# Editing a minibinder against a Bacteroidales response regulator

The target was a two-component system response regulator from a Bacteroidales bacterium.

Target sequence: MKKILILDDKEAIAKILSMYIGKENEIVWFDNPQKGIVWLDQGNIPDLIITDLNMPIMSGEEFLKYIKQNQLYREIKVIILSSNDSTTEKIRLLEMGAIDYIVKPFNPVELNLRVKKLL

Starting binder sequence: REELKEKFKERFGDLLYDLEFDSEGKAFLYIIIGDKPLFWEVEKGENLGIDEDELDEEELETFNKIKEFFDKELNQ

Predicted structure:
Amino acid sequence: MKKILILDDKEAIAKILSMYIGKENEIVWFDNPQKGIVWLDQGNIPDLIITDLNMPIMSGEEFLKYIKQNQLYREIKVIILSSNDSTTEKIRLLEMGAIDYIVKPFNPVELNLRVKKLL
Amino acid sequence: REELKEKFKERFGDLLYDLEFDSEGKAFLYIIIGDKPLFWEVEKGENLGIDEDELDEEELETFNKIKEFFDKELNQ
């Protein structure tokens, strides 16, 4: 059983993701990345992070930078969820270290399959 | 779009949902009915999540009301 951190301020999307991928995994969800950082800094290391890109106060991009610049966390796989379907933005975030970039609206069944391949 | 979101909220706002639109303006509904997660492509009427056969009678009645809502609003 793997541990997955979900960061998304949209409760319905976060809960639906948790119901699909939580059948085989432990899910931890926060509605903002600062809570995720506190959780990580308490010594919790997930096998995968799924984060929305556009969140208030701290964006998913800023969170990705925090993860990839921290020696303790930089090996954690990060999936970005975004409404922006720009090829330039997708390439940029993958180059920053995201393992996948998924455009909203996404199919939760398809996302679960991608998660299984990563874990 | 905004009008559709407001009308949906007025009628179904007690449900946990998120109504999204893709870059072409097509509507997708993420919704939890009872304890069942659904992902529904509105214009195609395609449920890509849990099979409708897994919904109990009250859950199915609720989902059918949602389908009727979109049929009415998108056929005007």
């Amino acid at each position: 059983m793997k541990k997955i951190l979900i960061l998304d301020d949209k409760e319905a999307i976060a809960k639906i993701l948790s119901m699909y991928i939580g059948k085989e995994n432990e899910i931890v969800w926060f509605d903002n990345p600062q809570k995720g950082i506190v959780w990580l800094d308490q010594g919790n290391i997930p096998d995968l992070i799924i984060t929305d890109l556009n969140m208030p106060i701290m964006s998913g991009e800023e969170f990705l930078k925090y993860i990839k610049q921290n020696q303790l966390y930089r090996e954690i796989k990060v999936i970005i969820l975004s409404s922006n379907d720009s090829t330039t933005e997708k390439i940029r975030l993958l180059e920053m270290g995201a393992i996948d970039y998924i455009v909203k609206p996404f199919n939760p069944v398809e996302l679960n399959l991608r998660v299984k391949k990563l874990l | 779009r905004e009008e559709l979101k407001e009308k949906f909220k007025e009628r179904f706002g007690d449900l946990l949902y998120d109504l999204e639109f893709d870059s072409e303006g097509k509507a997708f509904l993420y919704i939890i009915i009872g304890d069942k997660p659904l992902f529904w492509e509105v214009e195609k009427g395609e449920n890509l999540g849990i099979d409708e056969d897994e919904l109990d009678e009250e859950e199915l009645e609720t989902f059918n009301k949602i389908k009727e809502f979109f049929d009415k609003e998108l056929n005007q």

All structures and binding outcomes here came from prediction, and none was measured.

## The first strand and the binder loop

Trial 1 made Asp22→Glu in the binder's first strand, where the aspartate rested against target Pro105. When this edit entered the parent sequence (the best design so far), predicted binding declined. The glutamate could not be placed with confidence, so the idea that its extra methylene spoiled the fit remained tentative.

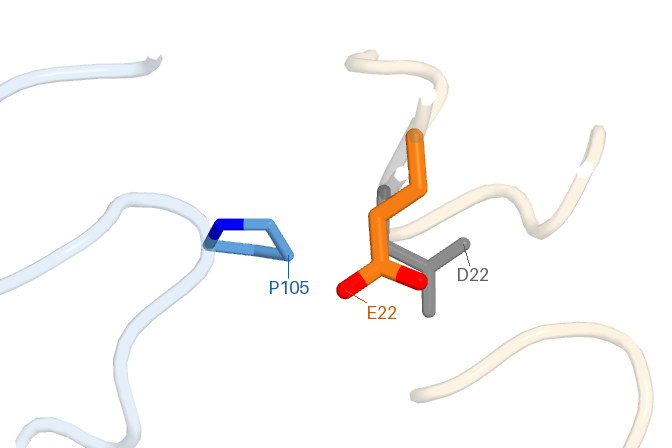
Asp22→Glu beside target Pro105, with the old side chain gray, the new one orange and the target residue blue. Each close-up shows one of several predicted models, with close polar atoms joined by dashes; the text follows the consensus of the predictions, so the two can differ.

Trial 2 tried Gly49→Lys at a loop position that grazed target Tyr20. The predicted effect was a probable wash, and the glycine stayed. The lysine found no lasting partner, and binder Leu16 lost its packing on target Lys15, apparently at little cost.

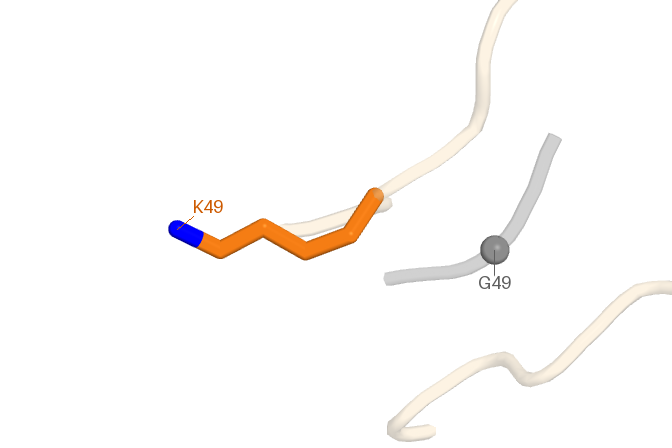
Gly49→Lys, with the old binder superimposed on the new pose.

Trial 3 made Gly49→Asn, replacing the same glycine at the edge of target Tyr20. The variant's predicted grip was far tighter than before, and it became the parent sequence. Asn49 hydrogen-bonded to target Tyr20 and packed against target Pro108. Binder Asp18 also gained contact with target Lys10 and hydrogen bonds to the backbone of target Glu11 and Ala12. A short amide probably suited the tyrosine in a way that glycine and the long, flexible lysine could not.

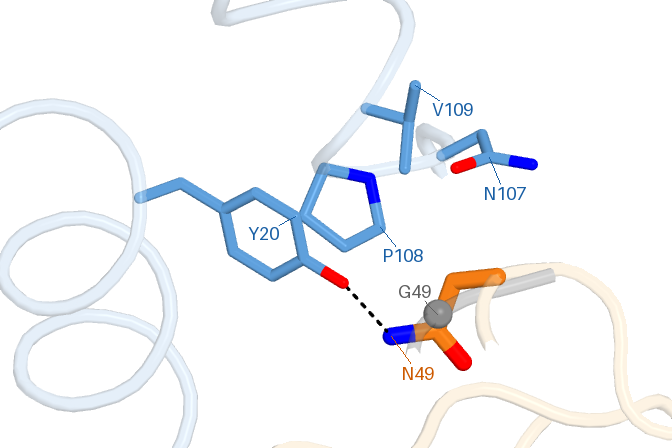
Gly49→Asn with target Tyr20, Asn107, Pro108 and Val109.

Trial 4 placed Glu20→Val in the first strand. The glutamate had formed a salt bridge with target Lys10, hydrogen-bonded to target Ser83 and lain against target Ile13, Lys104 and Pro105. Predicted binding trailed that of the parent sequence. Valine kept only the Pro105 contact, likely because a short hydrocarbon could neither reach nor pair with the polar groups.

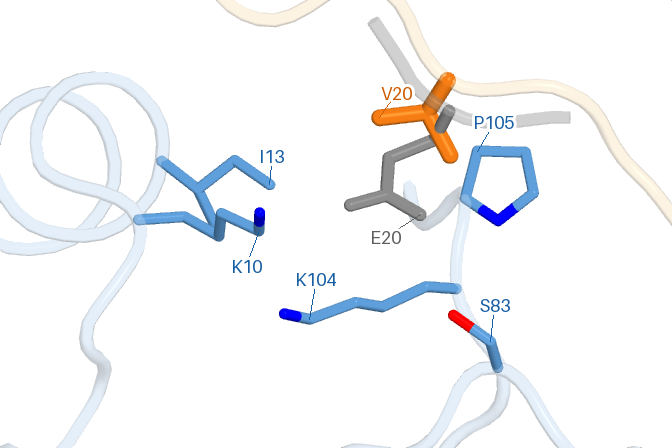
Glu20→Val among target Lys10, Ile13, Ser83, Lys104 and Pro105.

Trial 5 tested Leu48→Gln in the loop, where the leucine's backbone hydrogen-bonded to target Asn107. With this edit, modelled binding declined sharply. Glutamine only brushed Asn107, and binder Asp18 lost its bonds to target Glu11 and Ala12, although binder Asn49 gained packing on target Tyr20. The leucine side chain may have held the loop's backbone in position to bond.

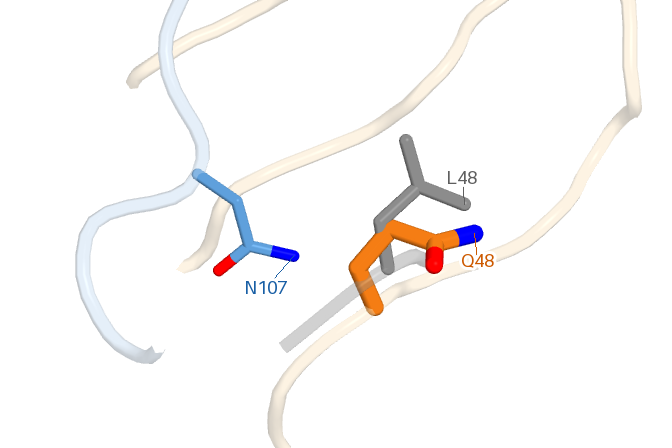
Leu48→Gln next to target Asn107.

## Across the three strands

Trial 6 made Leu38→Ile in the third strand, where the leucine had only marginal contact with target Ile16. The prediction was a probable improvement, and the edit joined Asn49 in the parent sequence. Isoleucine touched Ile16 just as lightly, while binder Asn49 lost its packing on target Pro108. The contacts did not explain the gain, though isoleucine's preference for β-strands may have helped.

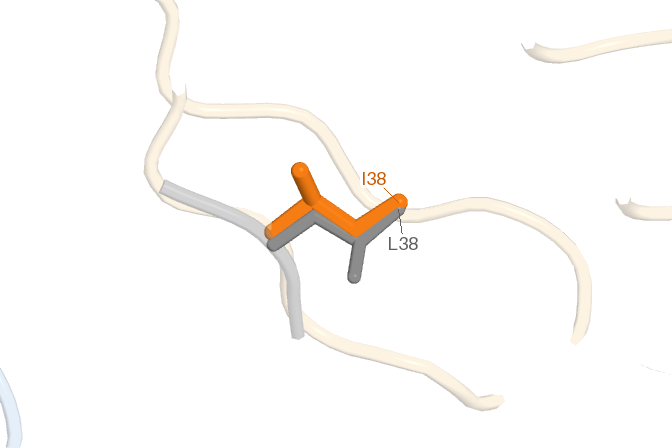
Leu38→Ile, with no target residue near enough to draw.

Trial 7 tried Phe39→Leu next door, where the ring lay along target Pro105, Phe106, Asn107 and Pro108. The modelled grip was much looser than before. Leucine merely skimmed the last three, and binder Glu20 lost its bond to target Ser83 and its packing on target Lys104 and Pro105. Covering this stretch seemed to require the broad aromatic face.

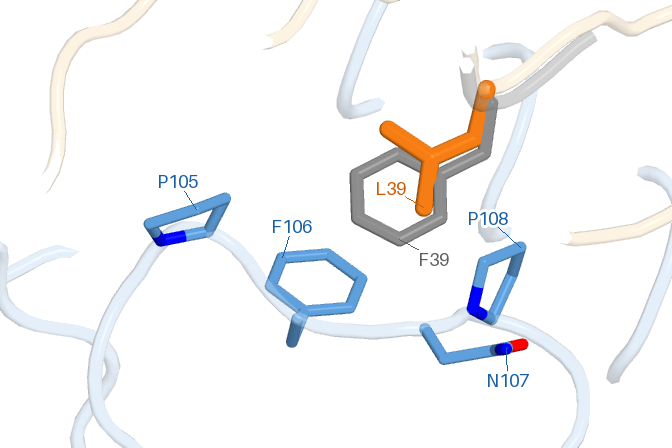
Phe39→Leu with target Pro105, Phe106, Asn107 and Pro108.

Trial 8 made Asp18→Glu in the first strand. The aspartate had packed against target Lys10, Ala12 and Ile13 and hydrogen-bonded to the backbone of target Glu11, Ala12 and Ile13. Computed binding resembled that of the parent sequence, which was retained. Glutamate still touched Lys10 and Ile13 but traded the backbone bonds for a salt bridge to Lys10. Binder Glu20 lost its own bridge to that lysine, its bond to target Ser83 and its packing on target Lys104. The new charge pair may have offset these losses.

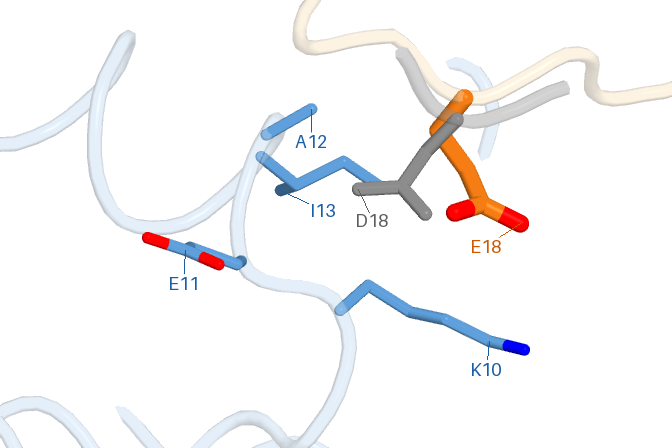
Asp18→Glu with target Lys10, Glu11, Ala12 and Ile13.

Trial 9 placed Ile31→Val in the second strand, at a residue that scarcely reached target Ile16. On its introduction, predicted binding fell steeply. Valine kept the faint contact and binder Asn49 gained packing on target Tyr20, but binder Asp18 lost its packing on target Lys10 and its bonds to target Glu11 and Ala12. The effect was probably indirect, with the smaller side chain giving the binder's fold less support.

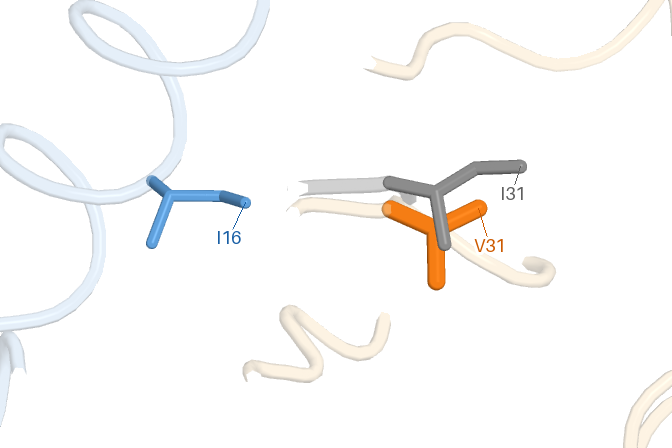
Ile31→Val near target Ile16.

## The binder loops and the patch around target Pro105

Trial 10 tested Leu48→Phe at the loop residue whose backbone bonded to target Asn107. The computed verdict was a probable impairment. The bond gave way to a glancing contact, as it had with glutamine, suggesting that the loop depended on leucine's shape as well as its hydrophobicity.

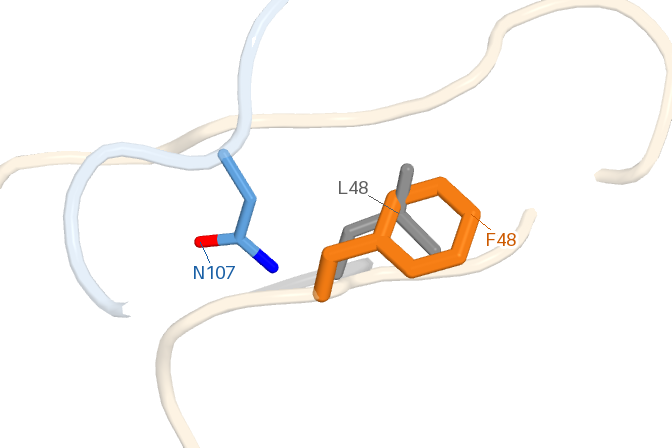
Leu48→Phe next to target Asn107.

Trial 11 made Phe28→His in the second strand, where the phenyl ring sat against target Pro105. The variant's predicted hold was far looser than before. Histidine still met Pro105, but binder Asp18 lost its bond to target Glu11, and binder Glu20 lost its bond to target Ser83 and its packing on target Lys104. A smaller, more polar ring may have seated the neighbouring strand less well.

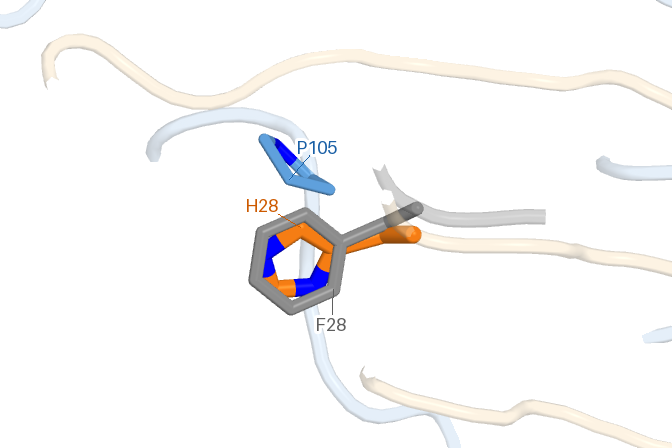
Phe28→His beside target Pro105.

Trial 12 tried Glu43→Val at a loop residue with no consistent target contact. Modelled binding fell behind that of the parent sequence. Valine found no stable partner either, so the contacts left this result unexplained.

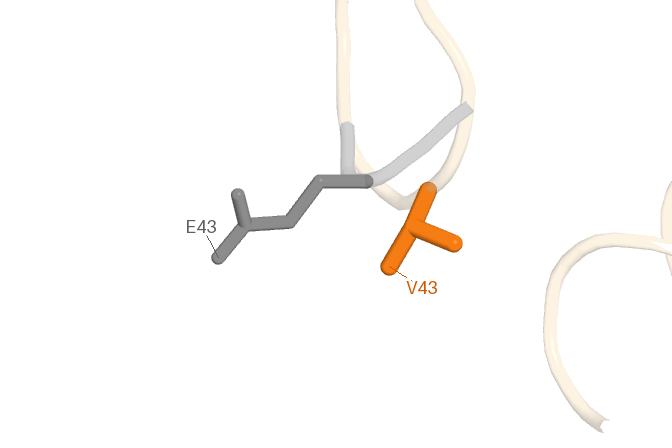
Glu43→Val, with no target residue close enough to show.

Trial 13 made Asp22→Gly, removing the first-strand side chain that leaned on target Pro105. With glycine in place, predicted binding dropped greatly. Little contact with Pro105 remained, and binder Asp18 lost its packing on target Ala12 and its bonds to target Glu11 and Ala12. Glycine may have loosened the strand, and since the longer glutamate had also fared worse, aspartate's size appeared to suit the site.

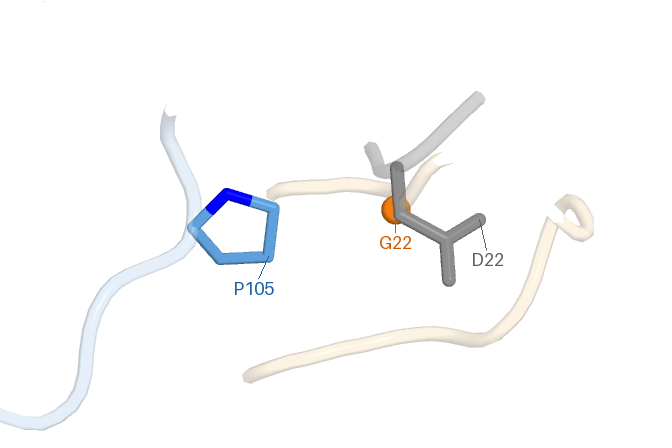
Asp22→Gly beside target Pro105.

## The first two strands, facing target Lys10 and Lys104

Trial 14 tested Glu20→Tyr. In the parent sequence, this glutamate formed salt bridges with target Lys10 and Lys104, bonded to target Ser83 and packed against target Ile13, Lys104 and Pro105. The prediction was a probable impairment, and a large one. The new tyrosine kept only the packing on Ile13 and Lys104. Binder Asp18 lost its bonds to the target backbone, although the backbone of binder Asn49 gained one to target Tyr20. As with valine, a neutral side chain seemed unable to replace a carboxylate between lysines.

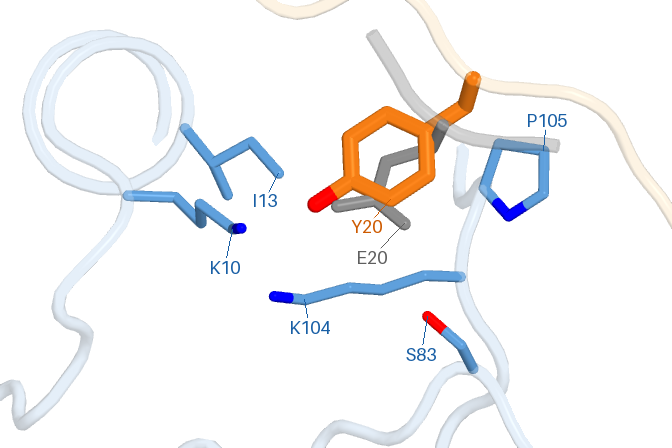
Glu20→Tyr among target Lys10, Ile13, Ser83, Lys104 and Pro105.

Trial 15 made Phe28→Leu, again replacing the ring that lay on target Pro105. The computed grip was much weaker than before. Leucine maintained that contact, yet binder Asp18 and Glu20 suffered the same losses as with histidine. Hydrophobicity alone thus appeared insufficient, and phenylalanine's size and shape probably mattered.

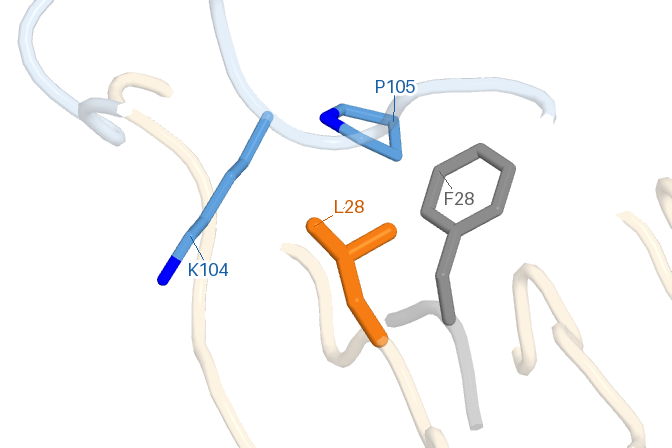
Phe28→Leu with target Lys104 and Pro105.

Trial 16 tried Asp18→Arg at the residue bonded to the backbone of target Glu11, Ala12 and Ile13. Predicted binding trailed that of the parent sequence. Arginine lay against target Lys10 and Ile13 without those bonds, and binder Glu20 lost the same interactions as in trial 8. Unlike glutamate, a positive side chain could offer Lys10 no compensating salt bridge, which likely accounted for the difference.

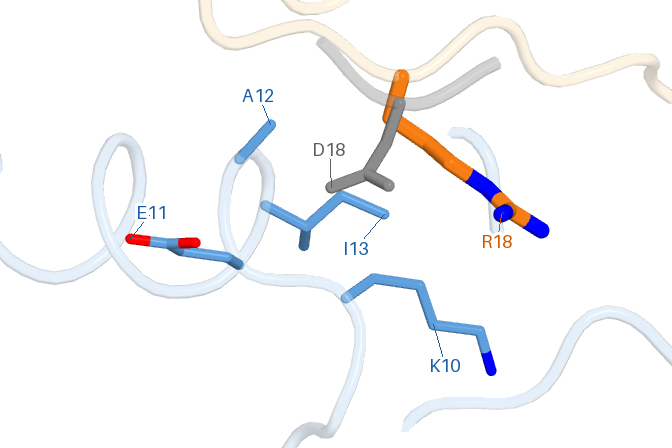
Asp18→Arg with target Lys10, Glu11, Ala12 and Ile13.

## The whole interface

The best design carried Gly49→Asn + Leu38→Ile. It was predicted to bind far better than the start, with a confidently modelled interface.

Final binder sequence: REELKEKFKERFGDLLYDLEFDSEGKAFLYIIIGDKPIFWEVEKGENLNIDEDELDEEELETFNKIKEFFDKELNQ

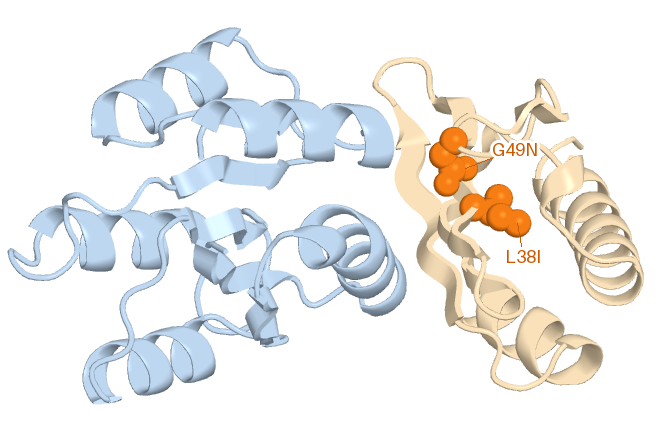
The final complex, with the target pale blue, the binder pale orange and the side chains from Gly49→Asn + Leu38→Ile as orange spheres.

The predictions favored an acidic first strand. Binder Asp18 bonded to the backbone at the start of the target's Glu11 helix, with glutamate a tolerated substitute. Binder Glu20 paired with target Lys10, Lys104 and Ser83, and binder Asp22 fitted against target Pro105.

They also favored phenylalanine at binder positions 28 and 39, covering the target from Pro105 to Pro108. Binder Tyr30, Ile32 and Pro37 lined the hydrophobic helix face around target Ile16, but were never varied. In the binder loop, the preferred residues were Leu48, whose backbone bonded to target Asn107, and Asn49, a short polar partner for target Tyr20. Isoleucine was favored at binder positions 31 and 38 despite minimal target contact.

The predictions argued against reversing the charge at binder position 18, removing it at 20, lengthening or deleting the side chain at 22, shrinking those at 28, 31 or 39, and replacing Leu48. They also warned against treating residues without a target contact, such as binder Glu43, as free to change.